User: The target is a BPSL0067 family protein from Massilia, possibly just one domain of it, and the binder is an antibody Fv.

Target sequence: MAYFIYSGDVEKLNGRAPFSDGECVALVQATTSVGHTSRWRPGPRVVDLSYMNPGTVIANFVFDKQGNGRFPNQHGYHAALFVELCGRGVSSAKKRNIRVMDQWRTRIPNTVRQREIVARGKSKAQGSAYSDSDNADQFYVVVSK

Starting Fv: VH: EVQLVESGGGLVQPGGSLRLSCAASEFISDDDVLSWVRQAPGKGLEWVSVIFGEDITYYADSVKGRFTISRDNSKNTLYLQMNSLRAEDTGVYYCARYEDRYKAYWGQGTLVTVSS VL: DIQMTQSPSSLSASVGDRVTITCQASQDIYRFLNWYQQKPGKAPKLLIFDASTLYTGVPSRFSASGSGTDFTFTISSLQPEDIATYYCHQTRNYPYTFGQGTRLEIK

In silico complex, binder last:
Amino acid sequence: MAYFIYSGDVEKLNGRAPFSDGECVALVQATTSVGHTSRWRPGPRVVDLSYMNPGTVIANFVFDKQGNGRFPNQHGYHAALFVELCGRGVSSAKKRNIRVMDQWRTRIPNTVRQREIVARGKSKAQGSAYSDSDNADQFYVVVSK
Amino acid sequence: EVQLVESGGGLVQPGGSLRLSCAASEFISDDDVLSWVRQAPGKGLEWVSVIFGEDITYYADSVKGRFTISRDNSKNTLYLQMNSLRAEDTGVYYCARYEDRYKAYWGQGTLVTVSS
Amino acid sequence: DIQMTQSPSSLSASVGDRVTITCQASQDIYRFLNWYQQKPGKAPKLLIFDASTLYTGVPSRFSASGSGTDFTFTISSLQPEDIATYYCHQTRNYPYTFGQGTRLEIK
């Protein structure tokens, strides 16, 4: 039930030098008590929530036929700190996009920084042209088993 | 493809000020990383400054306190306000833009000459 | 500040030669190192990022390797259009720093 939340001001991480090796998991492990990825389980889908604390750990998950989700250690899957729900256009009250604070090793430059991730519907496994790491609909709150 | 065009360079006396502009051909979002790099005549590249989001900035020690980087996303423009200019600030100033998905763009530079 | 030292400072080689440039950081920068090419009178171009990954559109004769403090950039078979100055650039920590450059000429 407990969410893992960075206790500081998440927006002040913007532009910081990378944590550890610059991988996305290293950021969330350095800034929270989220622990090893083998224990990660999907909580609520982020875009389905009306509110969430800035700094909450979120990630992509891969689901089996029984609906059990695991964090894959593979390209195209990501972990980040949540910043805010956001949207665009006439439907601004319907905030489907997310802003995150993240890092990844091959980023140019590879600093910690925030970005907006657009909601793009179906997962990669369901036939999307977009990786799950670029699809706001595919982010879940990380909880621990 | 994004094109970046710098302007505002010129001849200025020591102690003077200049404001450089870098106009982008496509929309600049807060997620884009914008930077200035300079090159003295016949010398190597020197990183000057970077801006993240609206106002998170970092500077080289040689310019801190004298130069201010800023951006106006509504005008698709990056700025460098240069005050208290010194002869060693002479060089070509390039703007650079980095976007997620491994995209890096550079302008062609604008010359700043600080001389009496 | 993290100092970046390139070697050699200049180099002359023939078309078809293998060219190697090294870059050394004054402290551990993991893989946070890029390589740029700058032709005379032109803006720098990013060739390699994350120590070894080719930027889009860069010919496969360019390669690089390294981590920590010691980095190597290689042109496997020098071409006439490769005349340029080459820079390494660290983004591990502020201030970001370039190496002093390696001027490459063709005999």

Where is the site?

Model: It spans the target's Asn14 to Gly22 loop, its Trp104 to Thr111 loop and the strand from Arg113 to Glu116, with Asp134 also taking part. Numbering runs sequentially along each chain, with no antibody scheme. All structures and binding outcomes here are computed predictions, not measurements. Each variant is compared with the template, the best design so far.

User: So if I introduce heavy-chain Phe52Leu, does predicted binding go down?

Model: Yes, it drops sharply. In CDR-H2, Phe52 rests against the target's Gly15, Thr111 and Arg113. The leucine variant cannot be placed reliably, so I can only infer that bridging those segments takes a broad, flat ring.

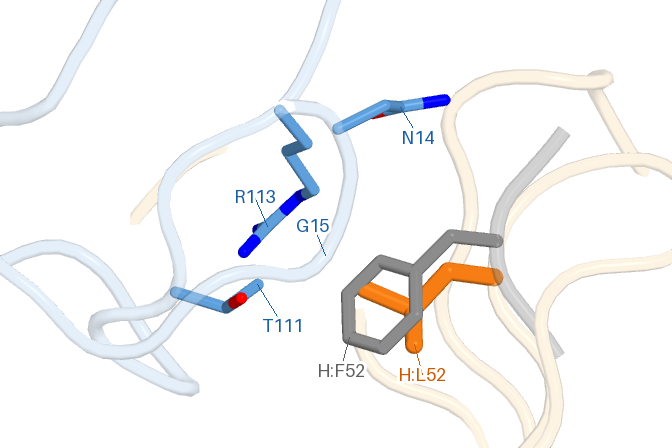
Heavy-chain Phe52Leu near Gly15, Thr111 and Arg113, with the old side chain gray, the new one orange and target residues blue. These views use one predicted model apiece and draw its polar contacts as dashes; the text goes by what most predictions agree on, which may be fewer bonds.

User: Is modelled binding diminished with heavy-chain Asp100Tyr plus Arg101His?

Model: Yes, greatly. In CDR-H3, Asp100 forms salt bridges with the target's Arg107 and Arg113, and Arg101 with its Asp134. Tyr100 still touches Trp104 and hydrogen-bonds to Arg115 and Asp134, while His101 makes no lasting contact. The new bonds probably cannot replace the charge pairs, though the swaps' effects are entangled.

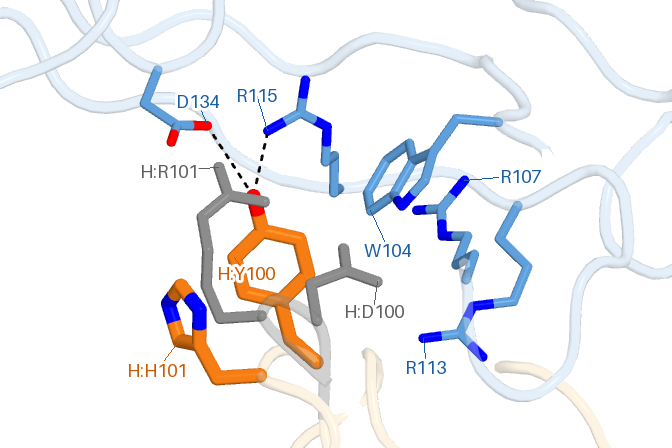
Heavy-chain Asp100Tyr and Arg101His with target Trp104, Arg107, Arg113, Arg115 and Asp134.

User: My colleague expects heavy-chain Phe52Ile with Tyr98Pro to bind more poorly than the template. Is that so?

Model: The prediction agrees, by a wide margin. The variant gives up both the Phe52 ring and the CDR-H3 ring lying against the target's Ile108 and Pro109. Its placement is uncertain, and either swap could be responsible.

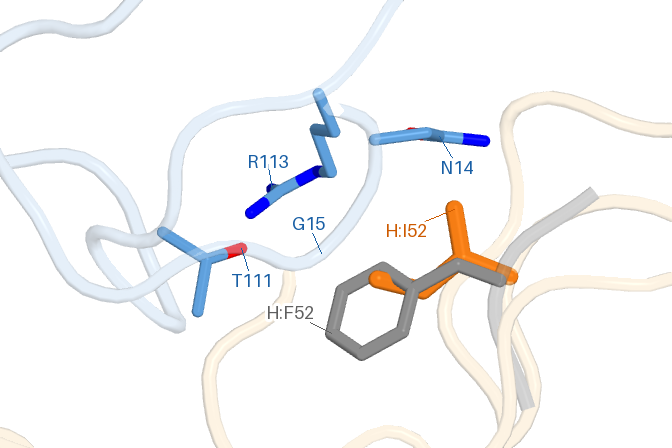
Heavy-chain Phe52Ile, laid onto the template's pose, near target Gly15, Thr111 and Arg113.

User: Could you say whether heavy-chain Tyr58Thr is favourable?

Model: It is predicted to be strongly unfavourable. Tyr58, in CDR-H2, leans on the target's Gly15. Threonine is shorter and branched, but with no trustworthy model of this complex, the cause is unclear.

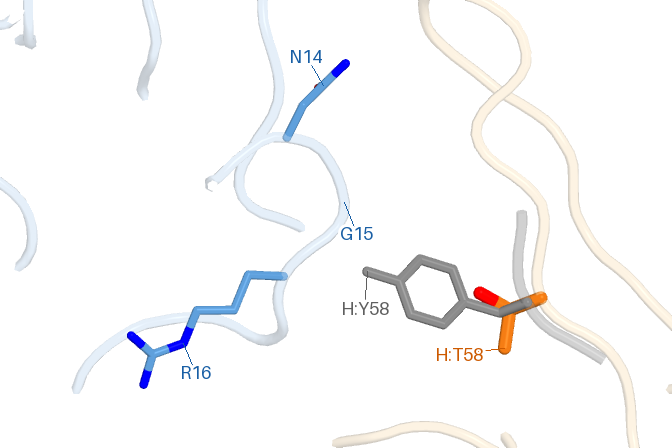
Heavy-chain Tyr58Thr beside target Asn14, Gly15 and Arg16.

User: Any binding penalty from heavy-chain Tyr98Trp?

Model: Yes, a predicted penalty. Tryptophan meets the target's Ile108 and Pro109 just as tyrosine does, so the contacts don't explain it. The larger ring may fit this hydrophobic patch less well.

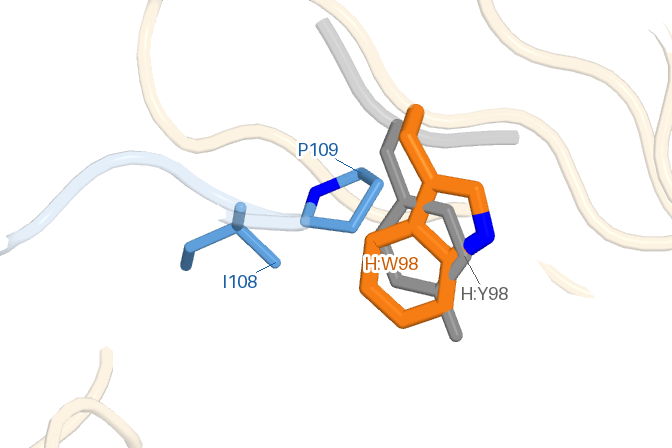
Heavy-chain Tyr98Trp beside target Ile108 and Pro109.

User: What's the binding outcome of light-chain Phe49Tyr with Arg92Gln?

Model: A large predicted reduction. Framework residue Phe49 sits against the target's Thr106 and Ile108, while Arg92 in CDR-L3 hydrogen-bonds to the backbone of Pro18. One swap adds a hydroxyl and the other removes a charge, but the variant's position is too uncertain to show which matters.

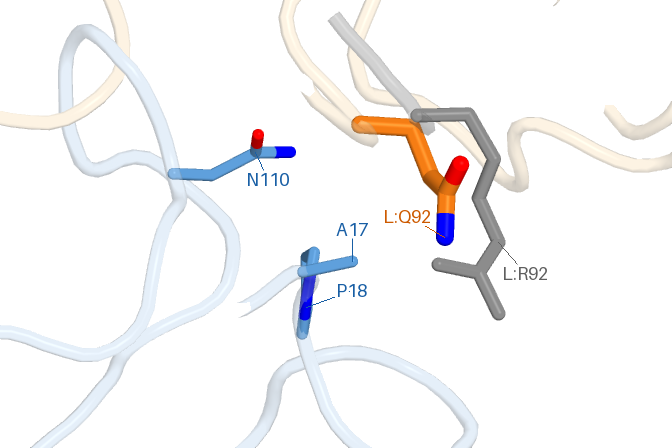
Light-chain Arg92Gln, laid onto the template's pose, near target Ala17, Pro18 and Asn110.

User: If I introduce heavy-chain Val33Leu, does predicted binding go down?

Model: Yes, steeply. At this CDR-H1 position, both side chains touch the target's Pro109 and Arg113, and the light chain even gains contacts with Arg105 and Pro109. None of that accounts for the loss; perhaps the space suits only a compact residue.

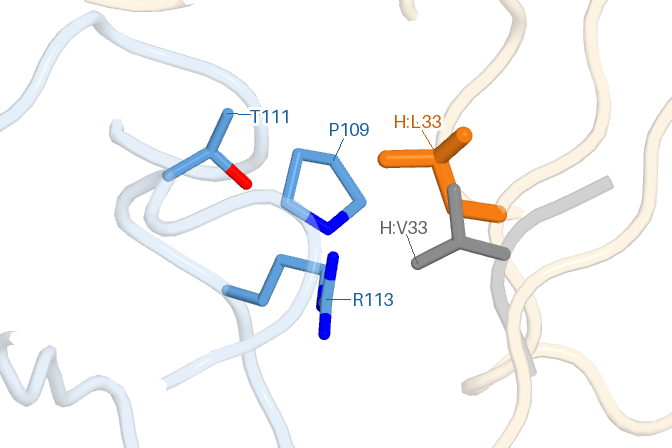
Heavy-chain Val33Leu near target Pro109, Thr111 and Arg113.

User: Is modelled binding diminished with heavy-chain Arg101Leu?

Model: Yes, severely. The salt bridge to the target's Asp134 disappears, and leucine finds no stable partner. Since this swap comes alone, it suggests that the charge pair matters, which also fits the histidine variant.

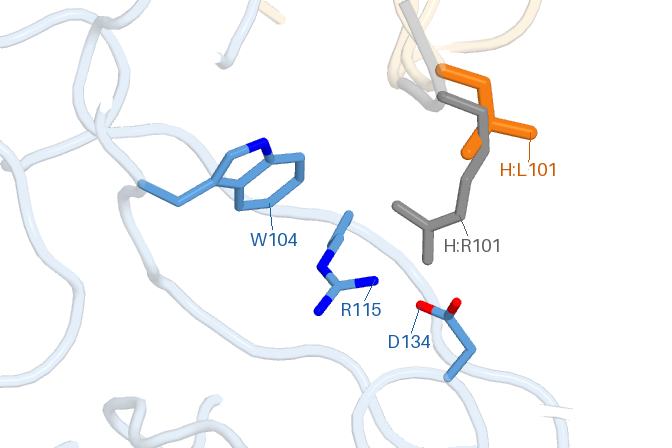
Heavy-chain Arg101Leu with target Trp104, Arg115 and Asp134.

User: My colleague expects weaker binding from heavy-chain Tyr102Trp with light-chain Asp50Thr. Do you?

Model: No, predicted binding is comparable, so the template stays. In CDR-H3, Trp102 keeps tyrosine's contacts with the target's Thr106 and Ile108, with its hydrogen bond going to the Thr106 backbone. In CDR-L2, Thr50 trades the Arg105 salt bridge for hydrogen bonds to that residue's backbone and to Asn110. These may compensate, or the swaps may offset each other.

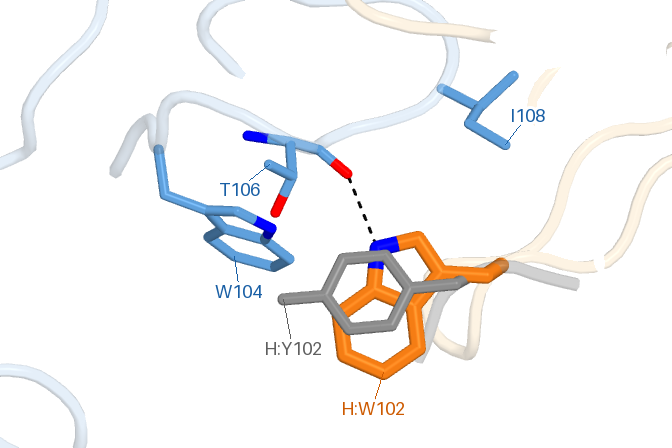
Heavy-chain Tyr102Trp near target Trp104, Thr106 and Ile108.

User: Is light-chain Phe32Tyr with Asp50His a favourable change?

Model: No, it is computed to be highly unfavourable. Phe32, in CDR-L1, nestles among the target's Pro18, Asp21, Gly22 and Asn110, and Asp50 pairs with Arg105. No dependable arrangement emerges for the variant. Either addition of bulk might crowd the site; losing the charge is an incomplete explanation, since the threonine variant loses it too.

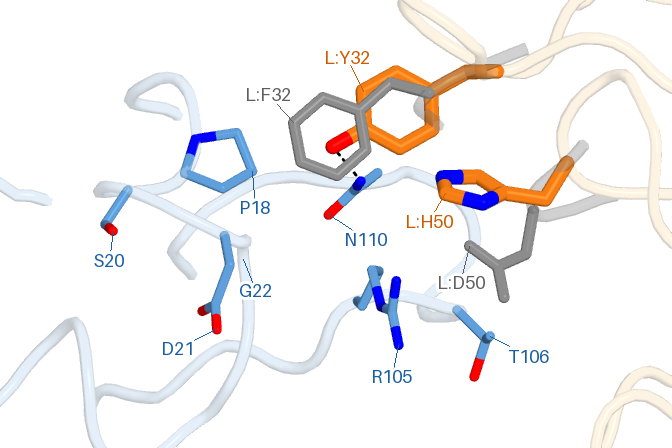
Light-chain Phe32Tyr and Asp50His with target Pro18, Asp21, Gly22, Arg105 and Asn110.

User: Any binding penalty from heavy-chain Tyr58Pro?

Model: None predicted, and no bonus either, so it isn't kept. Proline loses the contact with the target's Gly15, while the light chain gains a contact with Pro109 and loses one with Ile108. The ring therefore seems dispensable, and the contacts don't explain why threonine fares so much worse.

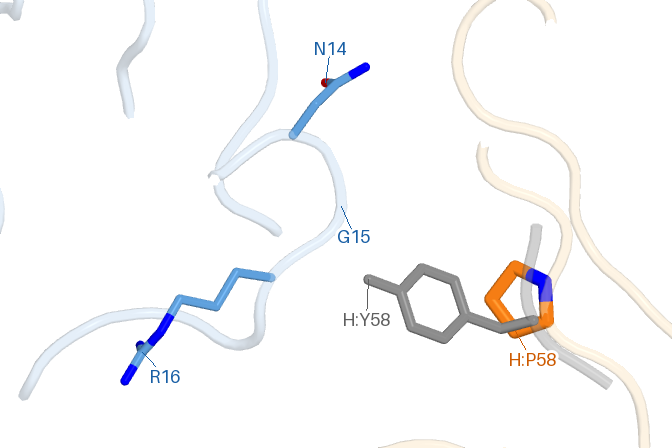
Heavy-chain Tyr58Pro beside target Asn14, Gly15 and Arg16.

User: What's the binding outcome of light-chain Arg92Leu?

Model: A major predicted reduction. Leucine's side chain cannot hydrogen-bond to the target's Pro18 backbone, and the modelled complex becomes unreliable. Arginine's long reach and polar tip are probably useful here, consistent with the glutamine variant.

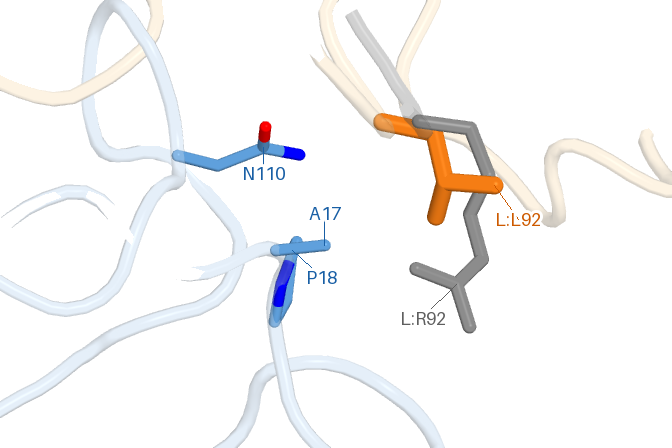
Light-chain Arg92Leu, laid onto the template's pose, near target Ala17, Pro18 and Asn110.

User: So if I introduce heavy-chain Glu54Asp, does predicted binding go down?

Model: No, it goes up, and this becomes the template. Glu54, in CDR-H2, has no consistent target contact. Asp54 hydrogen-bonds to the target's Gln114, and the backbone of heavy-chain Gly53 gains a bond to Asn14. The shorter side chain may seat the loop better, despite lying near the like-charged Glu11.

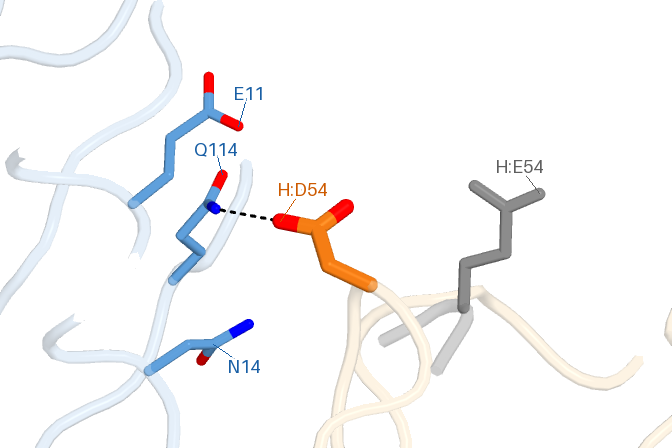
Heavy-chain Glu54Asp with target Glu11, Asn14 and Gln114.

User: Is modelled binding diminished with heavy-chain Tyr102Asn plus light-chain Tyr96Trp?

Model: No, it is enhanced, and both swaps join Asp54 in the template. Asn102 lets go of the target's Thr106 but still touches Ile108. In CDR-L3, Tyr96 only grazes Pro109 and Thr111, whereas Trp96 rests against Pro109. Light-chain Tyr55 also reaches Ile108. Better coverage of that hydrophobic patch is a plausible reason, though neither swap can be credited alone.

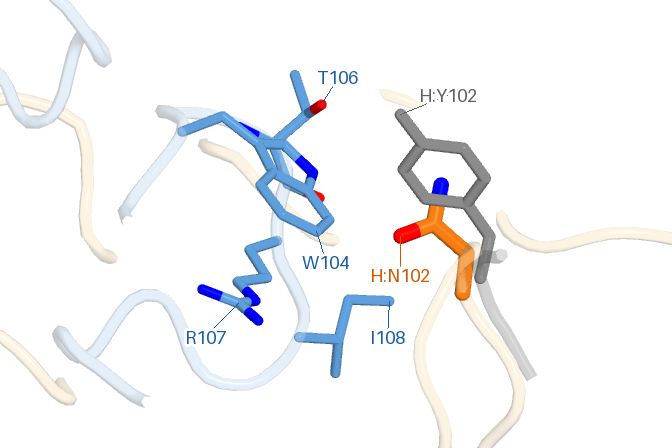
Heavy-chain Tyr102Asn near target Thr106, Arg107 and Ile108.

User: My colleague thinks heavy-chain Tyr98Leu binds more poorly than this template. Is that true?

Model: The prediction sides with your colleague. Leucine still meets the target's Ile108 and Pro109, and heavy-chain Asn102 gains hydrogen bonds to the target's backbone, but heavy-chain Asp100 loses touch with Trp104. Since tryptophan also falls short, tyrosine's particular shape may fit best.

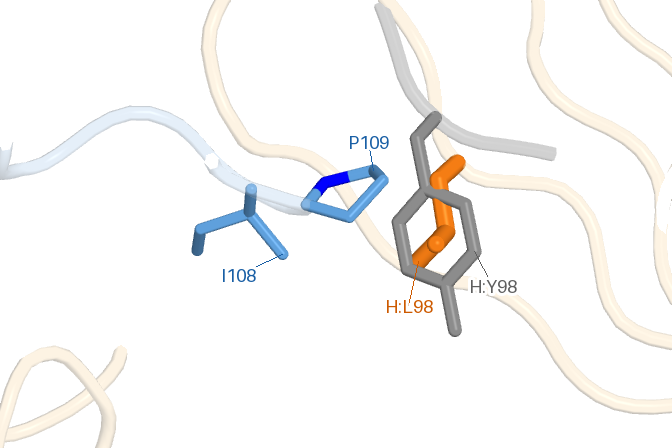
Heavy-chain Tyr98Leu beside target Ile108 and Pro109.

User: Which design is best overall?

Model: The one carrying heavy-chain Glu54Asp and Tyr102Asn with light-chain Tyr96Trp. It is predicted to bind far better than the starting Fv, with a confidently modelled interface. There, the Gly53 bond to the target's Asn14 persists, though the Asp54 bond to Gln114 does not.

Its sequence: VH: EVQLVESGGGLVQPGGSLRLSCAASEFISDDDVLSWVRQAPGKGLEWVSVIFGDDITYYADSVKGRFTISRDNSKNTLYLQMNSLRAEDTGVYYCARYEDRNKAYWGQGTLVTVSS VL: DIQMTQSPSSLSASVGDRVTITCQASQDIYRFLNWYQQKPGKAPKLLIFDASTLYTGVPSRFSASGSGTDFTFTISSLQPEDIATYYCHQTRNYPWTFGQGTRLEIK

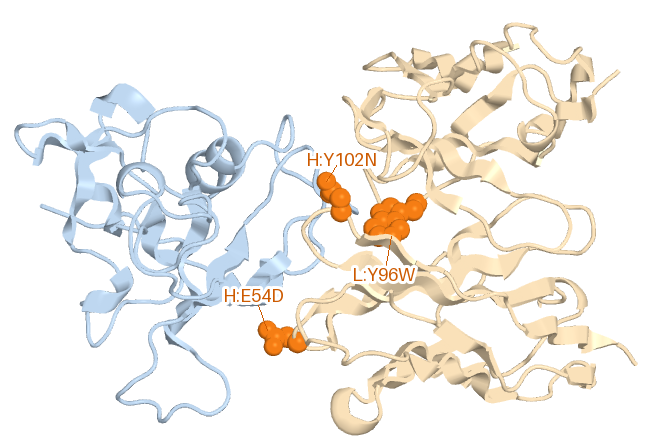
The whole final complex, with the target pale blue, the binder pale orange and side chains differing from the start as orange spheres.

User: What does this target want from a binder?

Model: The predictions favour well-fitted coverage of its Ile108 and Pro109, by heavy-chain Tyr98 and compact Val33 together with light-chain Phe49 and Trp96. They also favour the heavy-chain Phe52 ring across Gly15, Thr111 and Arg113, and the short Asp54 nearby.

Around that core, they favour heavy-chain Arg101 paired with the target's Asp134, and light-chain Arg92 reaching the Pro18 backbone. Heavy-chain Asp100, facing Arg107 and Arg113, and light-chain Phe32, beside Pro18, look worth keeping, though each is changed only alongside another swap. Heavy-chain 102 and light-chain 50 show some latitude in paired swaps.

The predictions argue against aliphatic replacements at heavy-chain 52, a larger residue at 33, replacing Tyr98, threonine at 58, and removing the charge from heavy-chain Arg101 or light-chain Arg92. Keeping or adding contacts does not guarantee better predicted binding.